Side-chain swaps in a nanobody against a SpoVT-AbrB domain-containing protein

The target was a SpoVT-AbrB domain-containing protein: MKATGIVRRIDDLGRVVIPKEIRRTLRIREGDPLEIFVDREGEVILKKYSPIGELGDFAKEYADSLYEATGHIACIADRDVIIAVSGASKKEYLNKPIWSSIEQAMAERKTVQLKAGEGKPDEDEEHVKLTSQVAAPIIAEGDPIGAVILMSKDPNVKMGDLELKLVETAAGFLAKQMEQ

The starting binder was a nanobody, numbered sequentially along its chain: EVQLVESGGGLVQPGGSLRLSCAASGFPFVFALMSWVRQAPGKGLEWIGRIILDEVLDYNPSLKSLVTISRDNSKNTLYLQMNSLRAEDTATYYCAKGRVPYGDPSSYLAALTYWGQGTTVTVSS

In silico complex, binder last:
Amino acid sequence: MKATGIVRRIDDLGRVVIPKEIRRTLRIREGDPLEIFVDREGEVILKKYSPIGELGDFAKEYADSLYEATGHIACIADRDVIIAVSGASKKEYLNKPIWSSIEQAMAERKTVQLKAGEGKPDEDEEHVKLTSQVAAPIIAEGDPIGAVILMSKDPNVKMGDLELKLVETAAGFLAKQMEQ
Amino acid sequence: EVQLVESGGGLVQPGGSLRLSCAASGFPFVFALMSWVRQAPGKGLEWIGRIILDEVLDYNPSLKSLVTISRDNSKNTLYLQMNSLRAEDTATYYCAKGRVPYGDPSSYLAALTYWGQGTTVTVSS
């Protein structure tokens, strides 16, 4: 546990402000769900909540099925990191931060398609810049909670209507699983 | 464990129709590339068609006028509708699961990794 030196008062409605610096460092955004824990020593602990992360094995199973059907690298992401990968090394993708096309799909609530080499020139995204990809947001009750991604490192691969339909269908199915 | 169980085979007269079913379990059926394949007595395997989601990717051109592939993703069931059946359509019919191969149709059978036990259709007067 790391001391910040920051003190805040709780108000009469039980609210406390998480300082902007802490929110920025931990990637806590407006509307993000936080899970509240109380430990045995009486401390209140706030953790980022990943709704799609609760689907763990199901997310991997969907990624495996998409990879098997298409031969393309398949990923499932939550709001922050890749939580499942098939067709590529786990070390390369699993638990790595999401990149700009995934963030765009969630922010815009629509499928993003990029050809290899398209998108923002960003050095911390170099490992994904050379891929063609489609990314569909997972929308549960109006909230983007993650994304489904198909991508290929082969510059000759063109992703078309089938891949778009697959990622959108998988995103819809995963969203429906969260409602139950 | 992937399981594929065909049903609906039997004896049918020439000119008749038959609908085969394939009950699937053990995998996310909606995303799977599913195929129908048949084998006439004493013959090799003959690919019939491939479907993913609700979209048929392709049919064997020699069979396209005789068959319709569909699926019900809510019931995890694949269907093969056959019409105007002929004696030469007598075969064991299999459903199979695999992936979309790169290349031409000669590779489609090799891409199939899980097979059902098959259901036999006999077309005879």

All structures and effects on binding described here were computed, and none has been tested by experiment.

Modeling placed the first mutant, F31->K + E55->W, far below the starting design. In that design the binder's F31, in CDR1, lay against target residues Y62, S65, L66, T169 and A170, while its E55, in CDR2, formed a salt bridge with target K165. The mutant could not be positioned reliably. Burying a charged lysine in a largely nonpolar patch was a plausible cause, although the two swaps were not separated.

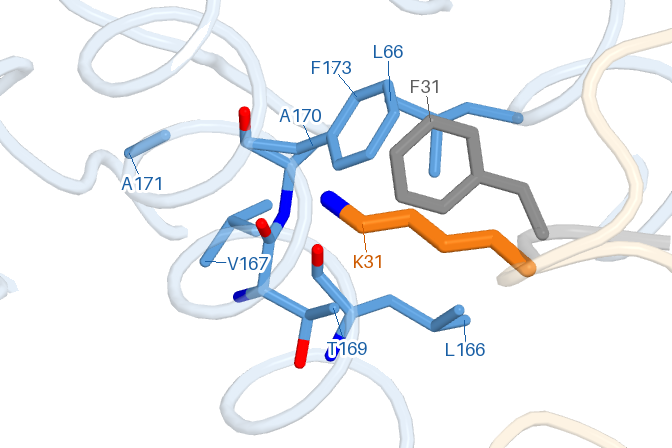
F31->K laid onto the earlier pose near target L66, T169, A170 and F173, with the old side chain gray, the new one orange and target residues blue. Dashes in these pictures mark polar contacts in a single prediction; the text goes by what most predictions agree on, which may be fewer bonds.

Set against the starting design, which remained the current lead, L33->E + Y114->R was predicted to bind far more weakly. The binder's L33, in CDR1, had only grazed target A69, and its Y114, in CDR3, had only grazed target E68. Such light contacts did not explain so large a loss, and the mutant gave no dependable pose. The new charges may have disturbed the nanobody's own loops.

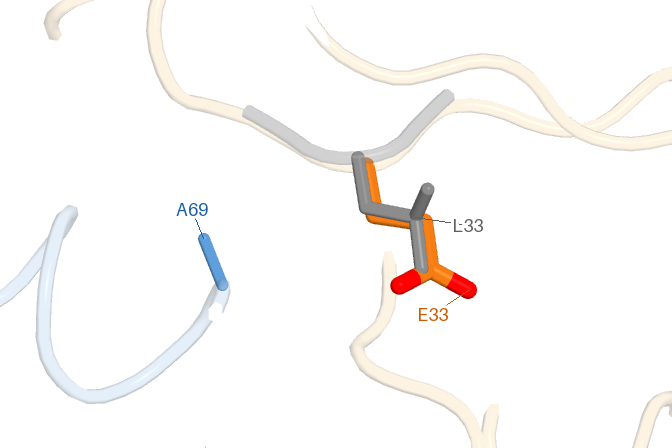
L33->E beside target A69.

The CDR3 swap S106->P was evaluated next, and the prediction was unfavorable. The serine had made no lasting contact with the target, and the mutant's placement was uncertain. Proline restricts the backbone and could have altered the loop, but the contacts offered no explanation.

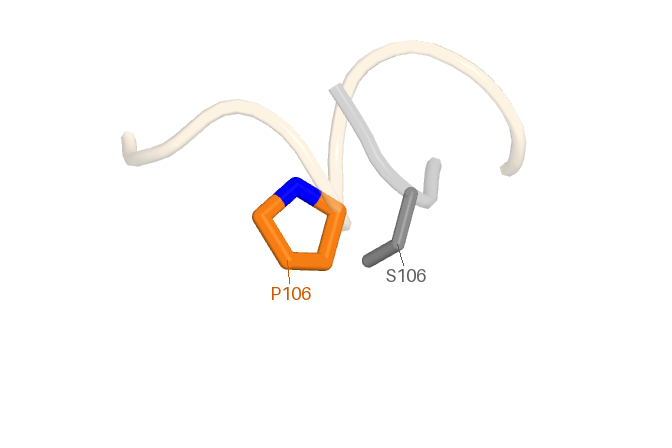
S106->P, with no target residue near enough to be drawn.

F31->Y greatly weakened predicted binding. The swap added only a hydroxyl to the ring that had nestled among target Y62, L66 and A170, yet no trustworthy pose emerged. This suggested a snug site with little room for a longer side chain, or no partner for a buried polar group.

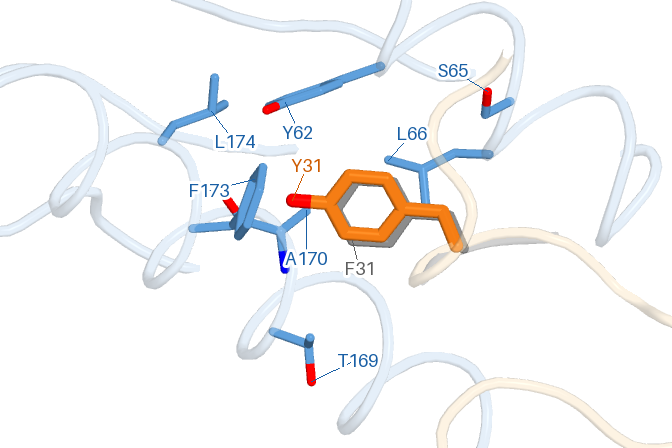
F31->Y laid onto the earlier pose, among target Y62, L66, A170, F173 and L174.

With E55->D + K97->L applied, binding was expected to be reduced. Both original residues had formed salt bridges, the binder's E55 with target K165 and its K97, in CDR3, with target E68. Aspartate keeps the charge on a shorter arm, and leucine gives it up altogether. Weaker charge pairing was a reasonable inference, though the mutant's pose was too uncertain to show it.

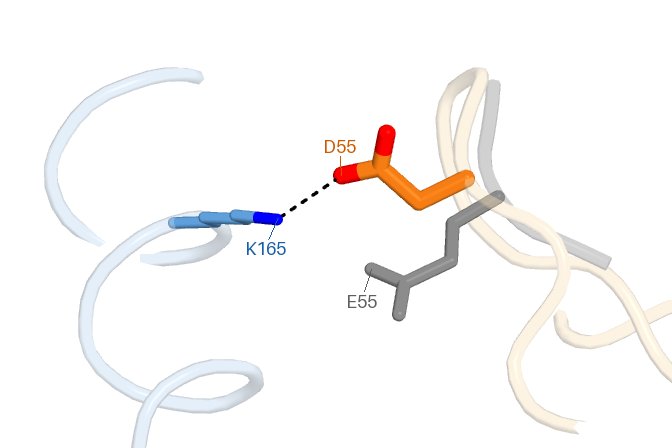
E55->D beside target K165.

Computed binding, given R99->G + S106->P in CDR3, stayed about level. The binder's R99 had rested against target E68, which glycine hardly reached, and position 106 still made no steady contact. The binder's V100 moved its backbone hydrogen bond from target A69 to E68 and settled against T70, perhaps compensating. The penalty of S106->P alone was not evident in this pairing. The starting design remained the current lead.

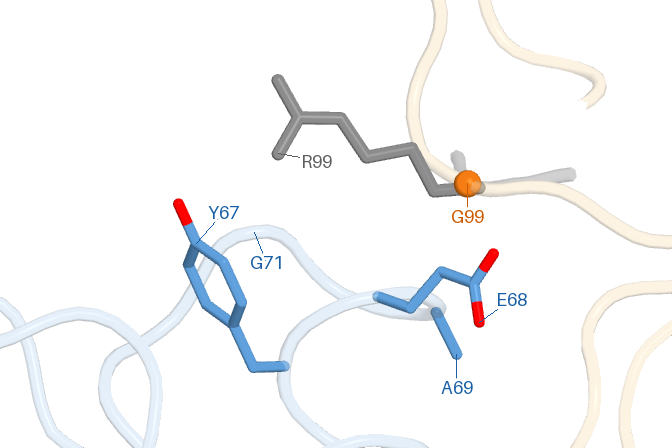
R99->G near target Y67, E68, A69 and G71.

Modeling ranked P28->I, in CDR1, above the current lead. Proline and isoleucine both lay against E61, Y62 and S65 on a helical stretch of the target, so the gain involved no new partner. The branched side chain may have fitted that surface more closely, or removing proline may have relaxed the loop. This mutant became the current lead.

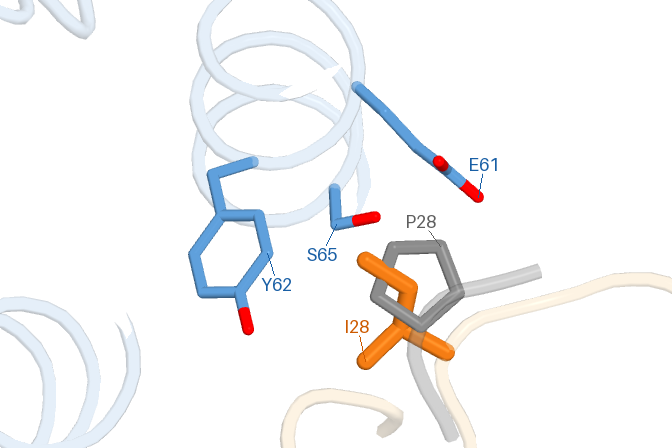
P28->I against target E61, Y62 and S65.

Compared with that new lead, the CDR3 mutant P105->E was predicted to bind more weakly. Neither residue held a steady contact with the target, so the interface gave no direct reason. The proline may have helped to shape the loop, and it was retained.

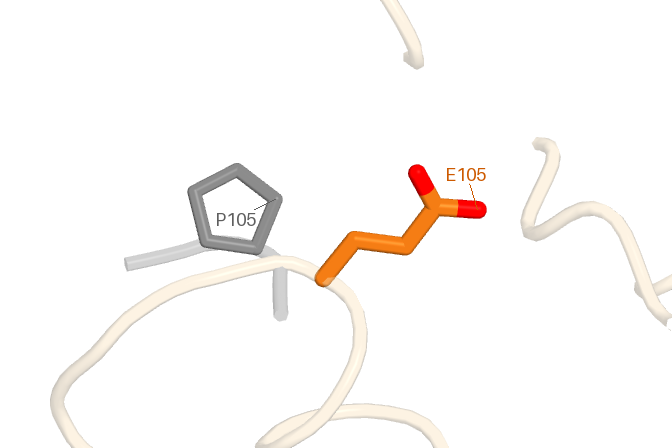
P105->E, with the old binder laid onto the new pose and no target residue close enough to draw.

For I28->P + P105->E, the computed effect on binding was unfavorable. The restored proline met the same target residues, E61, Y62 and S65, and position 105 again had no steady partner. The binder gained packing from L33 to target A69 and from V100 to target T70, without net benefit. The result agreed with the earlier single swaps, which had favored I28 and P105.

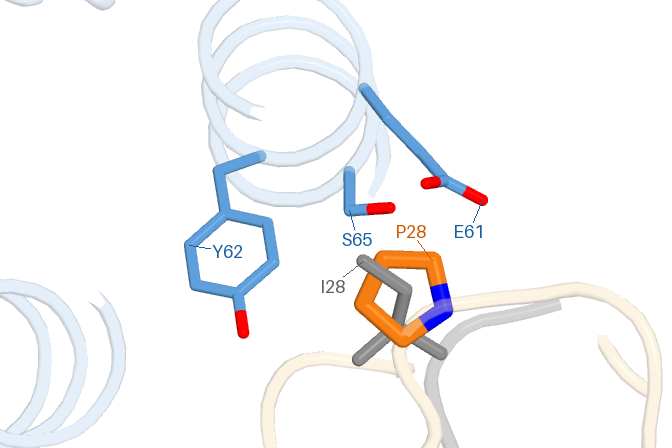
I28->P against target E61, Y62 and S65.

F31->N + K97->R sharply weakened modeled binding. In the current lead, the binder's F31 reached target F173 as well as Y62, S65, L66, T169 and A170. Asparagine kept Y62 and L66 and hydrogen-bonded to S65, but let go of T169, A170 and F173. The binder's V30 also lost target F173, while its I28 picked up target F58. Since R97 preserved the salt bridge to target E68, lost nonpolar packing around position 31 was the likelier cause, though it was not isolated.

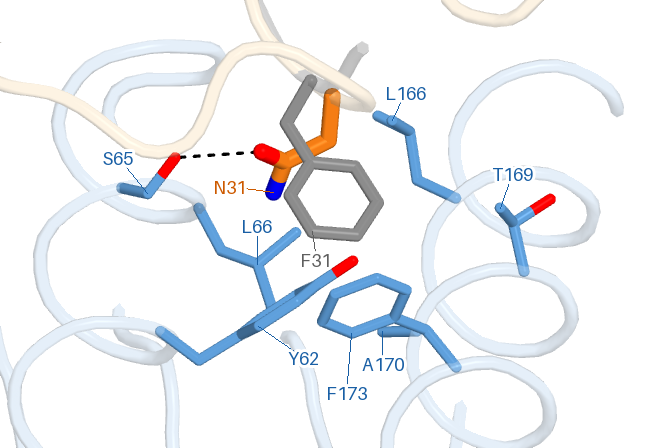
F31->N among target Y62, S65, L66, T169, A170 and F173.

With R99->K + G103->L in CDR3, predicted binding was reduced. In the current lead, R99 hydrogen-bonded to the backbone of target E68 and lay along T70 and G71, where a helix gives way to a loop. Lysine merely brushed E68 and A69, and position 103 had no steady contact in either form. New contacts from the binder's P101 to target L162 and its Y102 to target E163 did not make up the difference. Arginine's broad, hydrogen-bonding head may have offered something that charge alone could not.

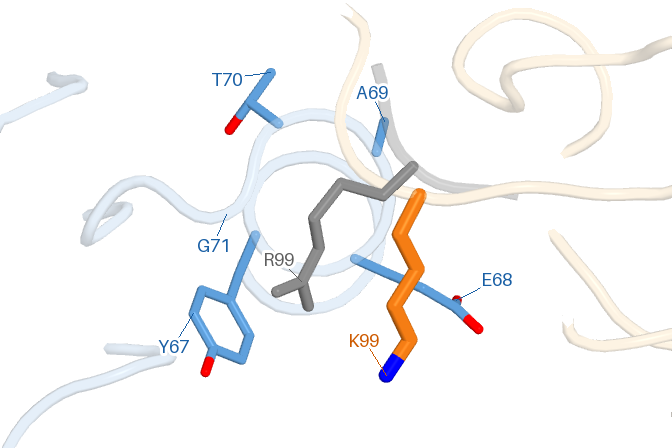
R99->K near target E68, A69, T70 and G71.

Predicted binding rose with F31->L + E55->W. Leucine kept the contacts with target Y62, S65, L66, T169 and A170, giving up only F173, and the binder's V30 gained target T169. Tryptophan exchanged the salt bridge for packing against target D161, L162 and K165. Neither swap could be credited alone, but leucine's greasy side chain plausibly suited a site where lysine, tyrosine and asparagine had fared badly. The result also pointed to lysine as the main trouble in the first mutant, which had likewise carried W55. Both swaps joined I28 in the current lead.

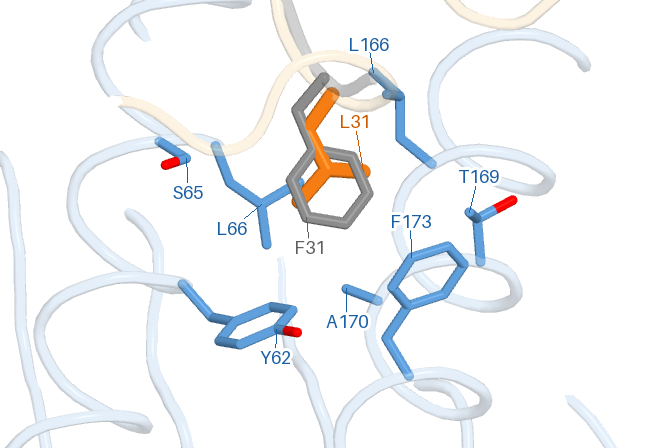
F31->L among target Y62, S65, L66, T169, A170 and F173.

Modeling put W55->I about level with the current lead. Where tryptophan had covered target D161, L162 and K165, isoleucine only skimmed L162 and K165. The large ring's packing therefore seemed dispensable, but with nothing gained, W55 stayed.

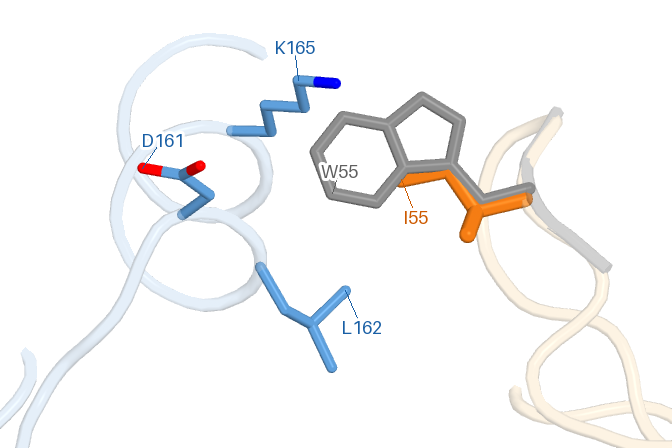
W55->I near target D161, L162 and K165.

The CDR3 mutant S107->E + A110->S and the current lead were predicted to bind about equally. Neither position engaged the target steadily before or after, which was consistent with their tolerating more polar side chains. The pair was not adopted.

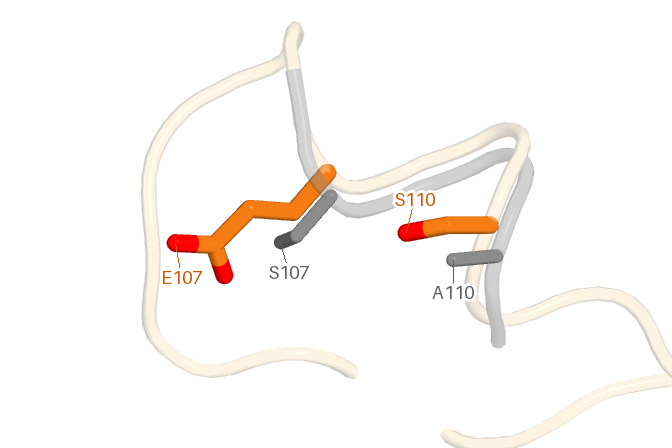
S107->E + A110->S, with no target residue within drawing range.

W55->E + D104->S was assessed, and the predicted effect was unfavorable. Glutamate recovered the salt bridge with target K165 at the expense of packing against D161 and L162. Position 104, in CDR3, had no stable target contact in either form, but the binder's R99 lost its contact with target T70. The loss could have come from either loop.

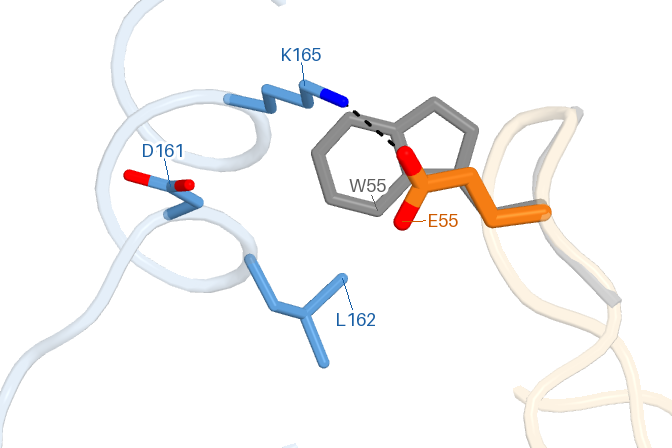
W55->E near target D161, L162 and K165.

P101->A + S107->E, both in CDR3, strengthened computed binding. Neither position touched the target consistently before or after, so contacts did not account for the gain. S107->E had been neutral alongside A110->S, hinting that release of the proline's backbone constraint mattered, but neither swap was tried alone. Both were carried into the current lead.

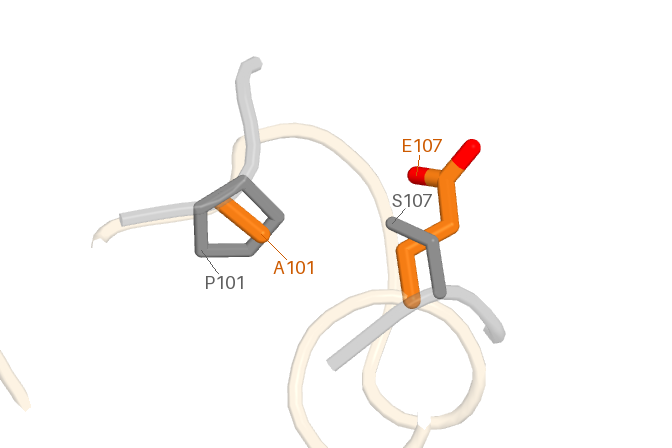
P101->A + S107->E, with no target residue near enough to be shown.

With I28->F + G98->I applied, binding was expected to fall. Phenylalanine kept target E61 and Y62 but lost S65, and isoleucine at 98, in CDR3, lost glycine's faint contact with target E68 and A69. The binder's R99 now leaned on target E68, giving up its hydrogen bond to that backbone and its contacts with T70 and G71. The binder's L33 gained packing with target A69, and its V100 a backbone hydrogen bond to target E68. A poorer fit at 28, a loop displaced by bulk at 98, or both could have been responsible.

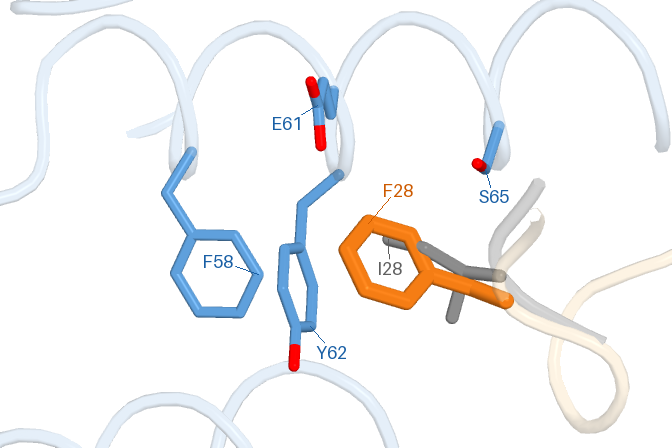
I28->F near target F58, E61, Y62 and S65.

Modeled binding, given W55->E + V100->I, stayed about level. Glutamate again traded packing against target D161 and L162 for the salt bridge with K165. Isoleucine at 100 kept the backbone hydrogen bond to target A69 but lost valine's contact with L162. Glutamate at 55 was thus not always a liability, although the two swaps might have offset each other. The current lead was kept.

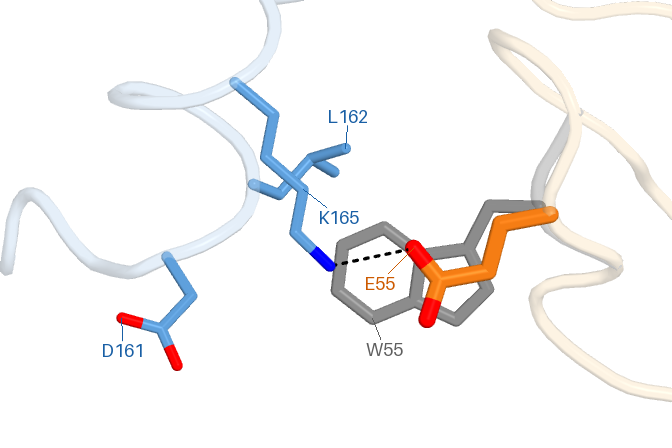
W55->E beside target D161, L162 and K165.

The best design overall carried P28->I + F31->L + E55->W + P101->A + S107->E. It had a confidently modeled interface and was predicted to bind far better than the starting design.

Its sequence was: EVQLVESGGGLVQPGGSLRLSCAASGFIFVLALMSWVRQAPGKGLEWIGRIILDWVLDYNPSLKSLVTISRDNSKNTLYLQMNSLRAEDTATYYCAKGRVAYGDPSEYLAALTYWGQGTTVTVSS

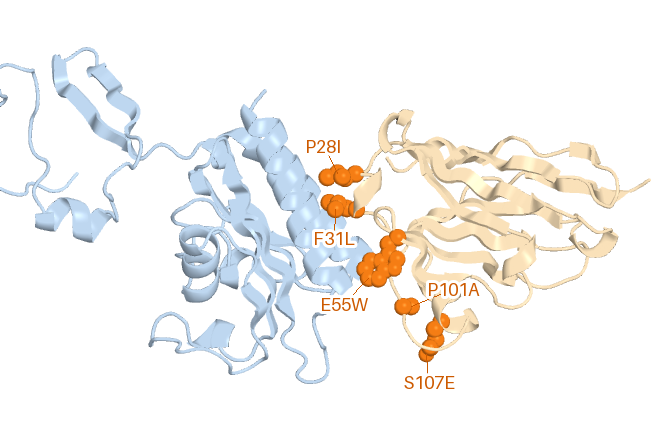
The whole final complex, with the target pale blue, the binder pale orange and the side chains that differ from the start as orange spheres.

The predictions favored a binder that covered the target's helical surface with well-fitted nonpolar side chains. Binder position 31 appeared the most demanding: leucine or phenylalanine suited the patch around target Y62, L66 and A170, whereas every mutant with a polar or charged group there fared far worse. Isoleucine was preferred to proline at 28, against target E61, Y62 and S65. The binder's V30, I52 and L53, never varied, extended the packing across target L162, K165, L166, T169 and F173. Position 55 was more permissive, accepting tryptophan, isoleucine and, in one pairing, glutamate.

In CDR3, the favored arrangement paired the binder's K97 with target E68, set its R99 against the backbone of target Y67 and E68, and joined the backbone of its V100 to target A69. Residues without steady contacts also mattered, with proline favored at 105 and A101 and E107 favored together. Above all, the predictions argued against polarity at 31. Less directly, because these swaps came in pairs, they argued against new charges at 33 and 114, added bulk at 28 and 98, and loss of the positive charge at 97.